Designing a minibinder for a Megamonas tail fiber protein domain

The target was a putative tail fiber protein from Megamonas, containing a gp53-like C-terminal domain. The sequence used may represent just one domain.

Target sequence: MVCYRLLISLGNSKLNEIKYNKYGYYCEFPNGLLIQWGRGKCYEYQRYPIPFTTAVSPVVSGGGKGASMVDIGSFSANGFSAHLSDGYGQHDSFYWIAIGY

The site was a face of strands carrying Y25, F29, L33, W37, R39, Y95, I97 and I99, bordered by loops that included N16, I18, N31, V59 to A67, and Y101. The binder had 85 residues in three helices.

Starting binder: SSEEEREELRKKIRKFAEKIVDKLKKYLEKSGDELSEEVKEELLERFVDAFFDEAFGEEEEEEFEKKADKMLEKLDKVFKKLSKS

The predicted pose of the binder on its target:
């Protein structure tokens, strides 16, 4: 029983399994691919749940009516920032998906 | 009408989430990996929950569809770039 529980605890680092922390969700695949996703807010730095090995720009939704109003400002292996395209839009929250290595 | 509108939106969000998961599945298969049914179902559930809260709280259904389509187009470019490296 104890060995079984230890194996389950090590399973939290297992590939092909969805994990999460306060920054969002992530899943690692055997080929090294890492997919991460969550919610973010413009003008607030968004950390990735775990770092990529290279800089990755997310794909985002959200913003105002009629068009994408959320633009990526900067991005790195550790996170990204975003802002509203027109600076005055009302819908400043978004969800994001980042895919890379 | 609001209950019917919420149910129709939920169906659209599920279709969107299924498209994302399908793109991921196709990429993994090209790389010799598999997307397990367990992870697939959990991804779908998590995506639906995340996108439903966003769409329901801040956007009308028509605006969600436009943004979802743009997001899928960007995801296609991401997977295409990943396939070249």
């Amino acid at each position: 029983m104890v060995c079984y529980r230890l194996l389950i605890s090590l399973g939290n680092s297992k590939l092909n399994e969805i994990k999460y922390n306060k920054y969002g969700y992530y899943c690692e695949f055997p080929n090294g691919l890492l997919i991460q996703w969550g919610r973010g807010k413009c003008y607030e730095y968004q950390r990735y749940p775990i770092p990529f090995t290279t800089a990755v720009s997310p794909v985002v939704s959200g913003g105002g009516k009629g068009a994408s109003m959320v633009d990526i400002g900067s991005f790195s292996a550790n996170g990204f920032s975003a802002h509203l395209s027109d600076g005055y839009g009302q819908h400043d929250s978004f969800y994001w998906i980042a895919i890379g290595y | 009408s609001s209950e019917e509108e919420r149910e129709e939106l939920r169906k659209k969000i599920r279709k969107f989430a299924e498209k994302i998961v399908d793109k991921l599945k196709k990429y993994l298969e090209k790389s010799g990996d598999e997307l397990s049914e367990e992870v697939k179902e959990e991804l779908l559930e998590r995506f639906v929950d995340a996108f439903f809260d966003e769409a329901f709280g801040e956007e009308e259904e028509e605006e969600f569809e436009k943004k979802a389509d743009k997001m899928l187009e960007k995801l296609d470019k991401v997977f295409k770039k990943l396939s070249k490296s």

All structures and outcomes here were computed rather than measured. Each design was made from the best design so far, initially the starting binder, and compared with it. Mutations always refer to the binder.

1. With E63P, the binder was predicted to grip the target about as well as before. E63, in helix 3, had only brushed the target's G66 and A67, and proline made no lasting contact. This glutamate apparently contributed little. The mutation was not kept.

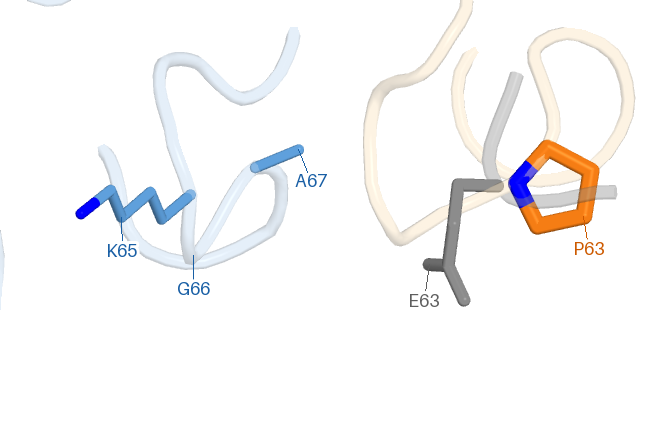
E63P near target K65, G66 and A67, with the old side chain in gray, the new one in orange and target residues in blue. In every panel, a dashed line is a polar contact in that particular model; some don't hold up in repeat predictions, and the text doesn't count them.

2. Given L82I, predicted binding dropped. L82, near the end of helix 3, had rested against the target's I99 and Y101, whereas isoleucine reached only Y101. The two side chains are equal in size, but isoleucine branches closer to the backbone, so shape probably mattered here. Leucine stayed.

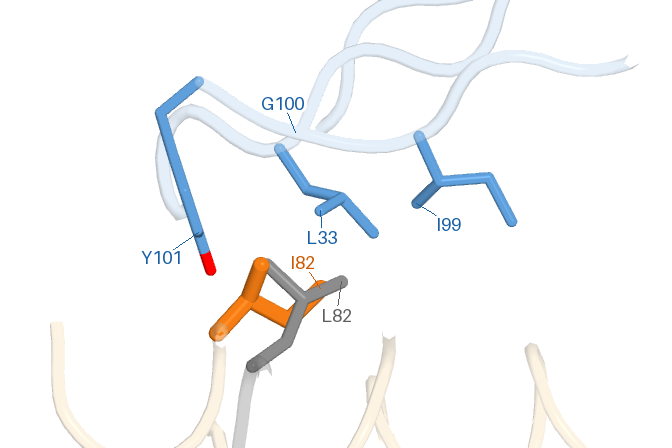
L82I with target L33, I99, G100 and Y101.

3. Against the best design so far, the variant with L24F and E59L ranked lower for predicted binding. In helix 1, L24 had touched the target's F29, while the larger phenylalanine met I35 and I99 instead. Binder position 59, in a loop, only grazed the target's glycine-rich loop before and after. Trading away the F29 contact may have been costly, but the mutations were not tested separately. Both were discarded.

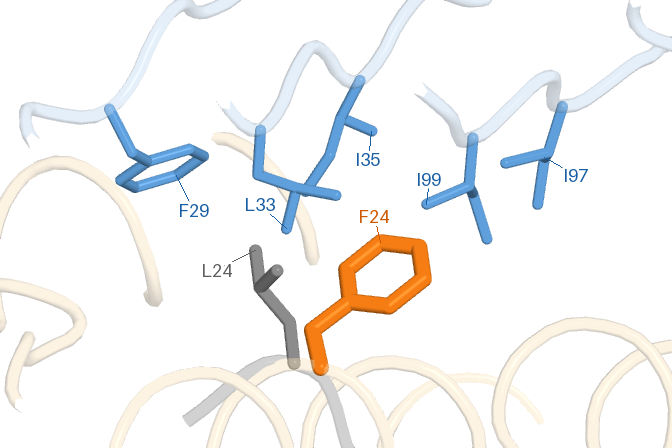
L24F with target F29, L33, I35, I97 and I99.

4. With E63V and L82A, the binder was predicted to grip the target far worse. Neither new side chain in helix 3 held a steady contact, so the leucine's fit against target I99 and Y101 was gone. Binder L75 also lost target I97. Removing a large nonpolar side chain plausibly contributed, though this pair alone could not apportion the blame. Neither mutation was kept.

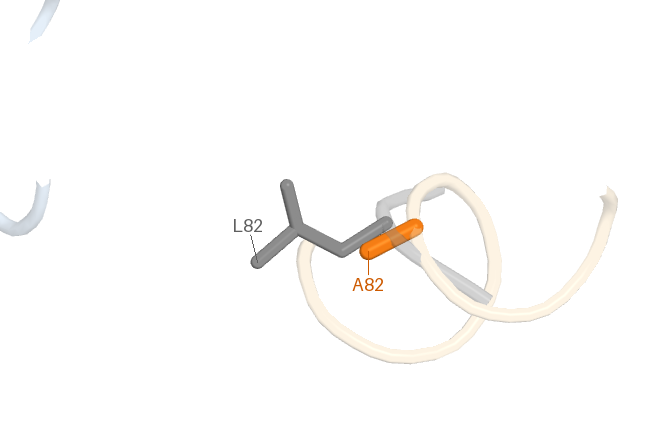
L82A, with the old binder laid onto the new pose and no target residue close enough to draw.

5. Given L82A alone, predicted binding fell. Alanine lost the target's I99 and scarcely reached Y101. Together with L82I, this suggested that the position needed leucine's reach to cover both residues. The loss was smaller than in design 4, implicating E63V or the combination there, although the contacts at position 63 did not explain why. Leucine again stayed.

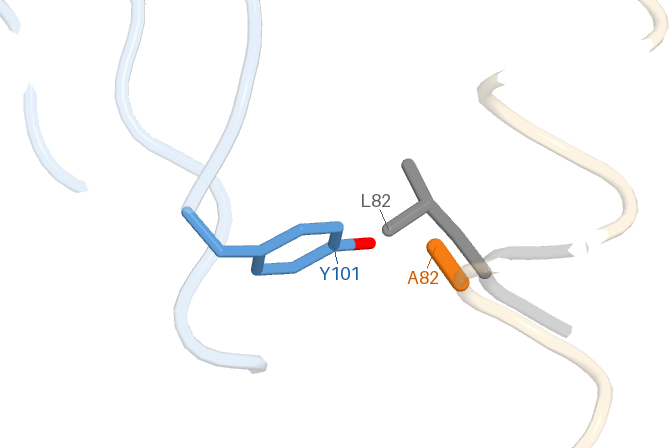
L82A beside target Y101, with the old binder laid onto the new pose.

6. Compared with the best design so far, the F16M variant ranked lower for predicted binding. F16, in helix 1, had lain against the target's Y95, and methionine found no stable partner. A broad, rigid ring probably suited the tyrosine better than a flexible chain did. A new contact between binder F47 and target I97 did not make up the difference, and F16 was retained.

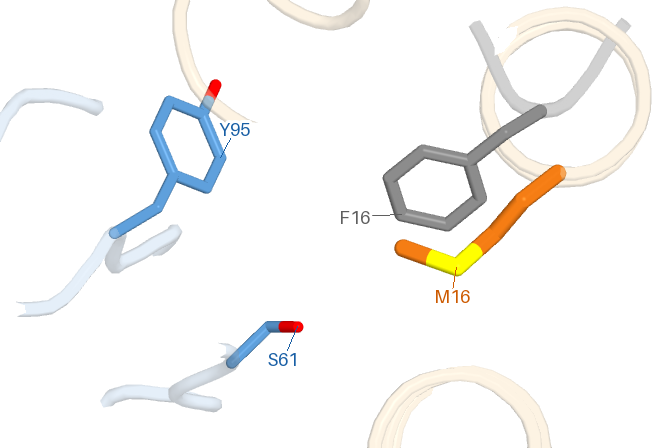
F16M with target S61 and Y95.

7. With F51L, the modelled grip on the target weakened. F51, in helix 2, had spanned the target's Y95 and I97, but the smaller leucine touched only Y95. Binder F64 and M71 gained contacts with target Y95 and W96, respectively, without rescuing the design. The ring seemed necessary to bridge this nonpolar patch, and it stayed.

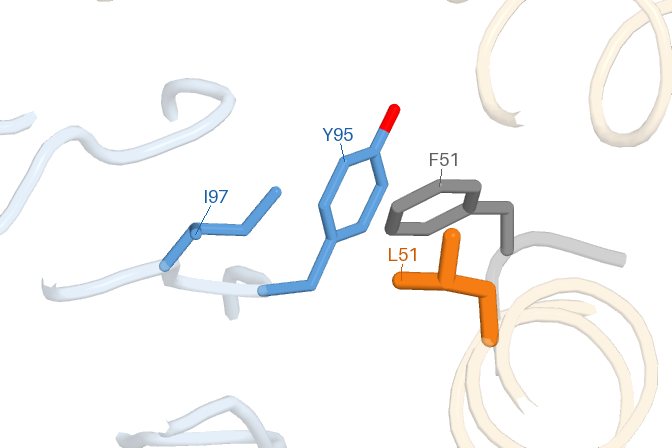
F51L with target Y95 and I97.

8. Given R46Y and F47E, predicted binding dropped steeply. In helix 2, R46 had lain along the target's Y25 and W37, and F47 had also met W37. The variant could not be placed reliably, so its contacts were unknown. Putting a charge where a ring had covered tryptophan was plausibly unfavorable, but either mutation could have been responsible. Both were dropped.

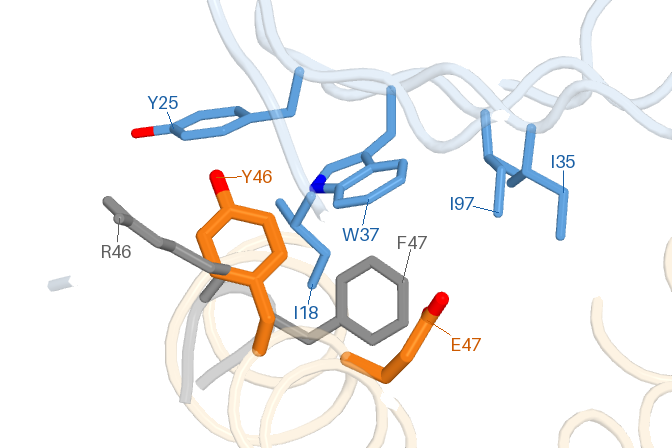
R46Y and F47E with target I18, Y25, I35, W37 and I97.

9. Set against the best design so far, the variant with L75A and F79Y ranked far lower for predicted binding. In helix 3, L75 had touched the target's V59 and I97, and F79 had touched I99. The prediction gave no trustworthy arrangement of the complex. Alanine may have left a cavity, or tyrosine's hydroxyl may have fitted poorly among nonpolar residues. Neither mutation was carried forward.

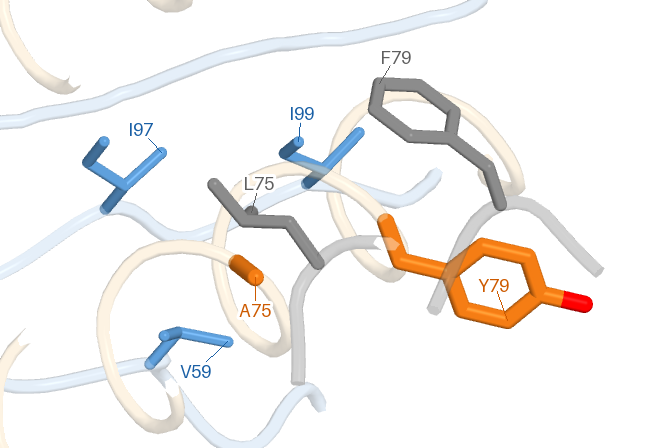
L75A and F79Y with target V59, I97 and I99, with the variant laid onto the earlier design's pose.

10. With E58Q, the expected grip was about the same. E58, in helix 2, had hydrogen-bonded to the target's S93, whereas neutral glutamine only skimmed R39 and S93. That bond seemed to be worth little, as is common where water can compete for polar groups. The starting binder remained the best design so far.

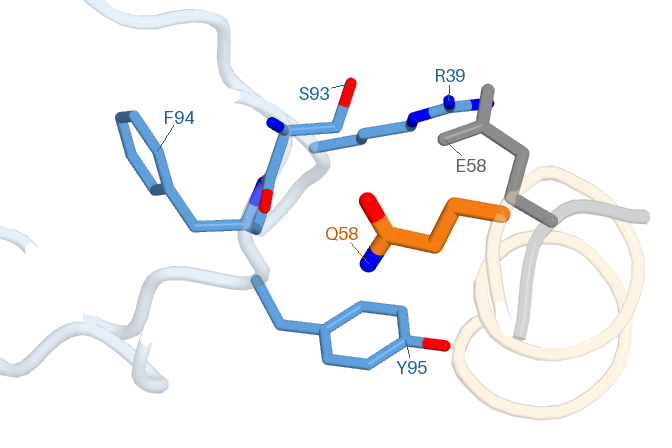
E58Q with target R39, S93, F94 and Y95, with the old binder laid onto the new pose.

11. Given G57E and M71F, predicted binding rose. Position 57, in helix 2, had no steady target contact in either form. In helix 3, F71 met the same target residues as methionine had: V59, V60, S61, Y95 and I97. Elsewhere, binder D53 formed a salt bridge with target R39 and binder F47 reached I97, while binder L75 lost V59 and I97. The ring may have filled its space more snugly, and glutamate may have steadied the helix better than glycine, but neither effect was isolated. Both mutations were carried forward.

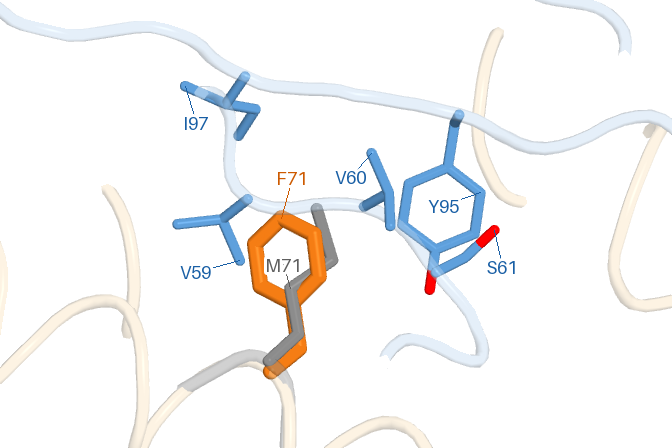
M71F with target V59, V60, S61, Y95 and I97.

12. Benchmarked against this new best design, the E54V variant ranked higher for predicted binding. E54, in helix 2, had by now lost its original salt bridge to the target's R39 and touched S93 and Y95. Valine kept those neighbors and added R39 and F94. Binder R46 gained target I18 and a backbone hydrogen bond to W37, and binder A50 reached Y25, although the salt bridge from binder D53 disappeared. A compact nonpolar side chain probably let the helix settle better against the strands. E54V was kept.

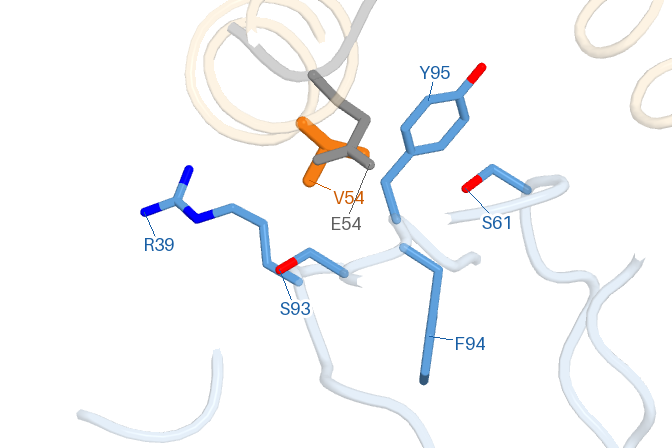
E54V with target R39, S61, S93, F94 and Y95.

13. With D49E and A50W, the binder was predicted to grip far worse. The backbone at both of these helix 2 positions had hydrogen-bonded to the target's R39. E49 made no lasting contact, while W50 left R39 and Y25 for W37, G38, Y95 and W96. In helix 1, binder F16, I20 and L24 lost their former partners. The bulky tryptophan may have displaced the binder, though D49E could have contributed. Both were discarded.

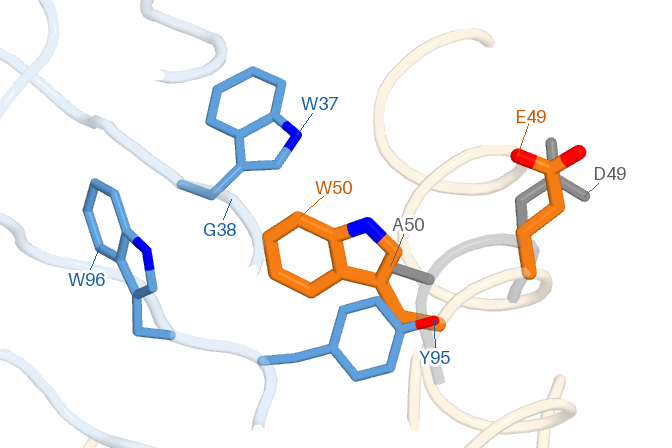
A50W and D49E with target W37, G38, Y95 and W96, with the old binder laid onto the new pose.

14. Given A50M and K74I, predicted binding stayed level. M50 gave up the target's Y25 and lay against W37, G38, R39 and Y95. In helix 3, I74 touched target V59, as lysine had. Binder E57 gained a salt bridge to target R39, while the backbone hydrogen bonds from binder R46 and D49 were lost. Gains and losses may have cancelled, and neither mutation was kept.

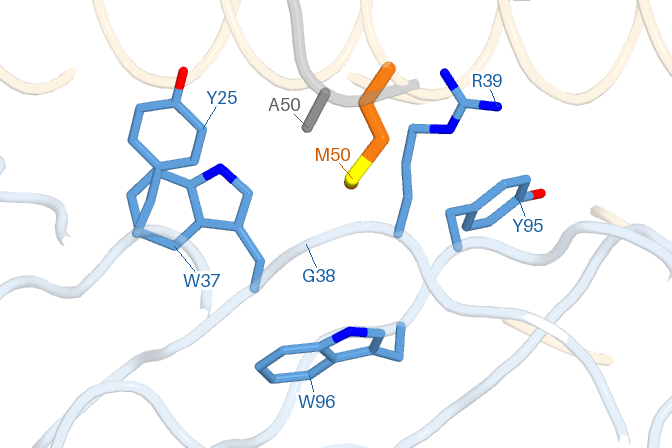
A50M with target Y25, W37, G38, R39, Y95 and W96.

15. Compared with the best design so far, the R46V variant ranked far lower for predicted binding. Valine still touched the target's I18, Y25 and W37, but the position's backbone hydrogen bond to W37 vanished. Binder D33 and D49 also lost hydrogen bonds, to target N31 and R39. The similar neighbors did not explain so large a drop. Arginine's long chain and flat, charged tip may have covered the aromatic rings better, and valine also favors helices less. R46 stayed.

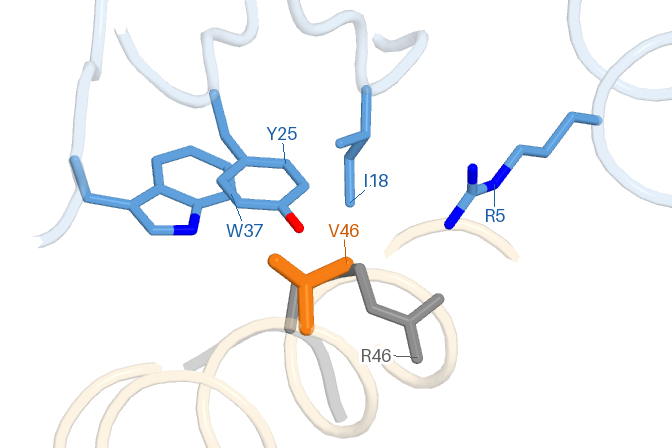
R46V with target R5, I18, Y25 and W37.

16. With A50I, the predicted grip was about unchanged. Isoleucine kept the target's Y25 and added G38, but lost the backbone hydrogen bond to R39. As in design 14, binder E57 paired with target R39 while binder R46 and D49 lost their backbone bonds, so those bonds seemed dispensable or replaceable. Moderate bulk at position 50 was tolerated without benefit, and alanine stayed.

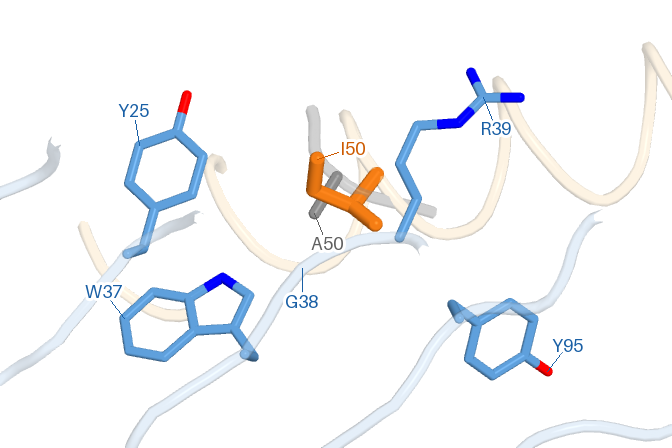
A50I with target Y25, W37, G38, R39 and Y95.

The best design overall was design 12, carrying E54V, G57E and M71F. It ranked far above the starting binder for predicted binding, and its interface was modelled with confidence.

Final binder: SSEEEREELRKKIRKFAEKIVDKLKKYLEKSGDELSEEVKEELLERFVDAFFDVAFEEEEEEEFEKKADKFLEKLDKVFKKLSKS

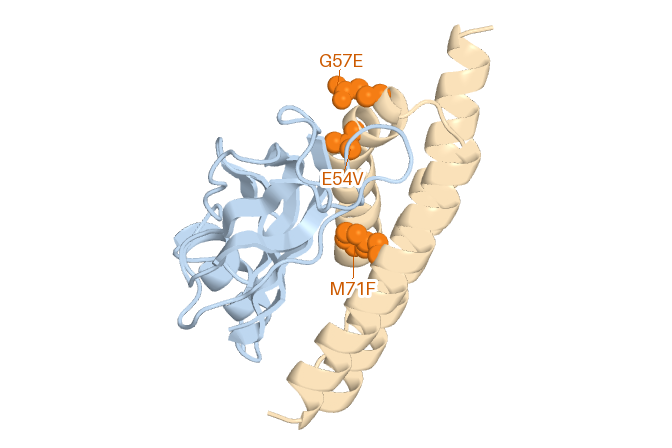
The final complex, with the target in pale blue, the binder in pale orange and the side chains that differ from the start as orange spheres.

The predictions favored well-fitted, mostly nonpolar coverage of the target's strands. On the binder, this meant aromatic rings at 16 and 51 against target Y95, with F51 also reaching I97, and leucine at 82 across target I99 and Y101. They also favored arginine at binder position 46, along target Y25 and W37, and compact valine at 54, beside target R39 and Y95. F71 with E57 was favored as a pair. The case for keeping binder L24, F47, L75 and F79 was less certain, since each was changed only alongside another residue.

The binder's glutamates at 58 and 63 appeared replaceable, at least by glutamine and proline, respectively, and position 50 accepted medium-sized nonpolar side chains. The predictions argued against shrinking or reshaping the side chains at 16, 46, 51 and 82 and, more tentatively, against a charge at 47 or tryptophan at 50.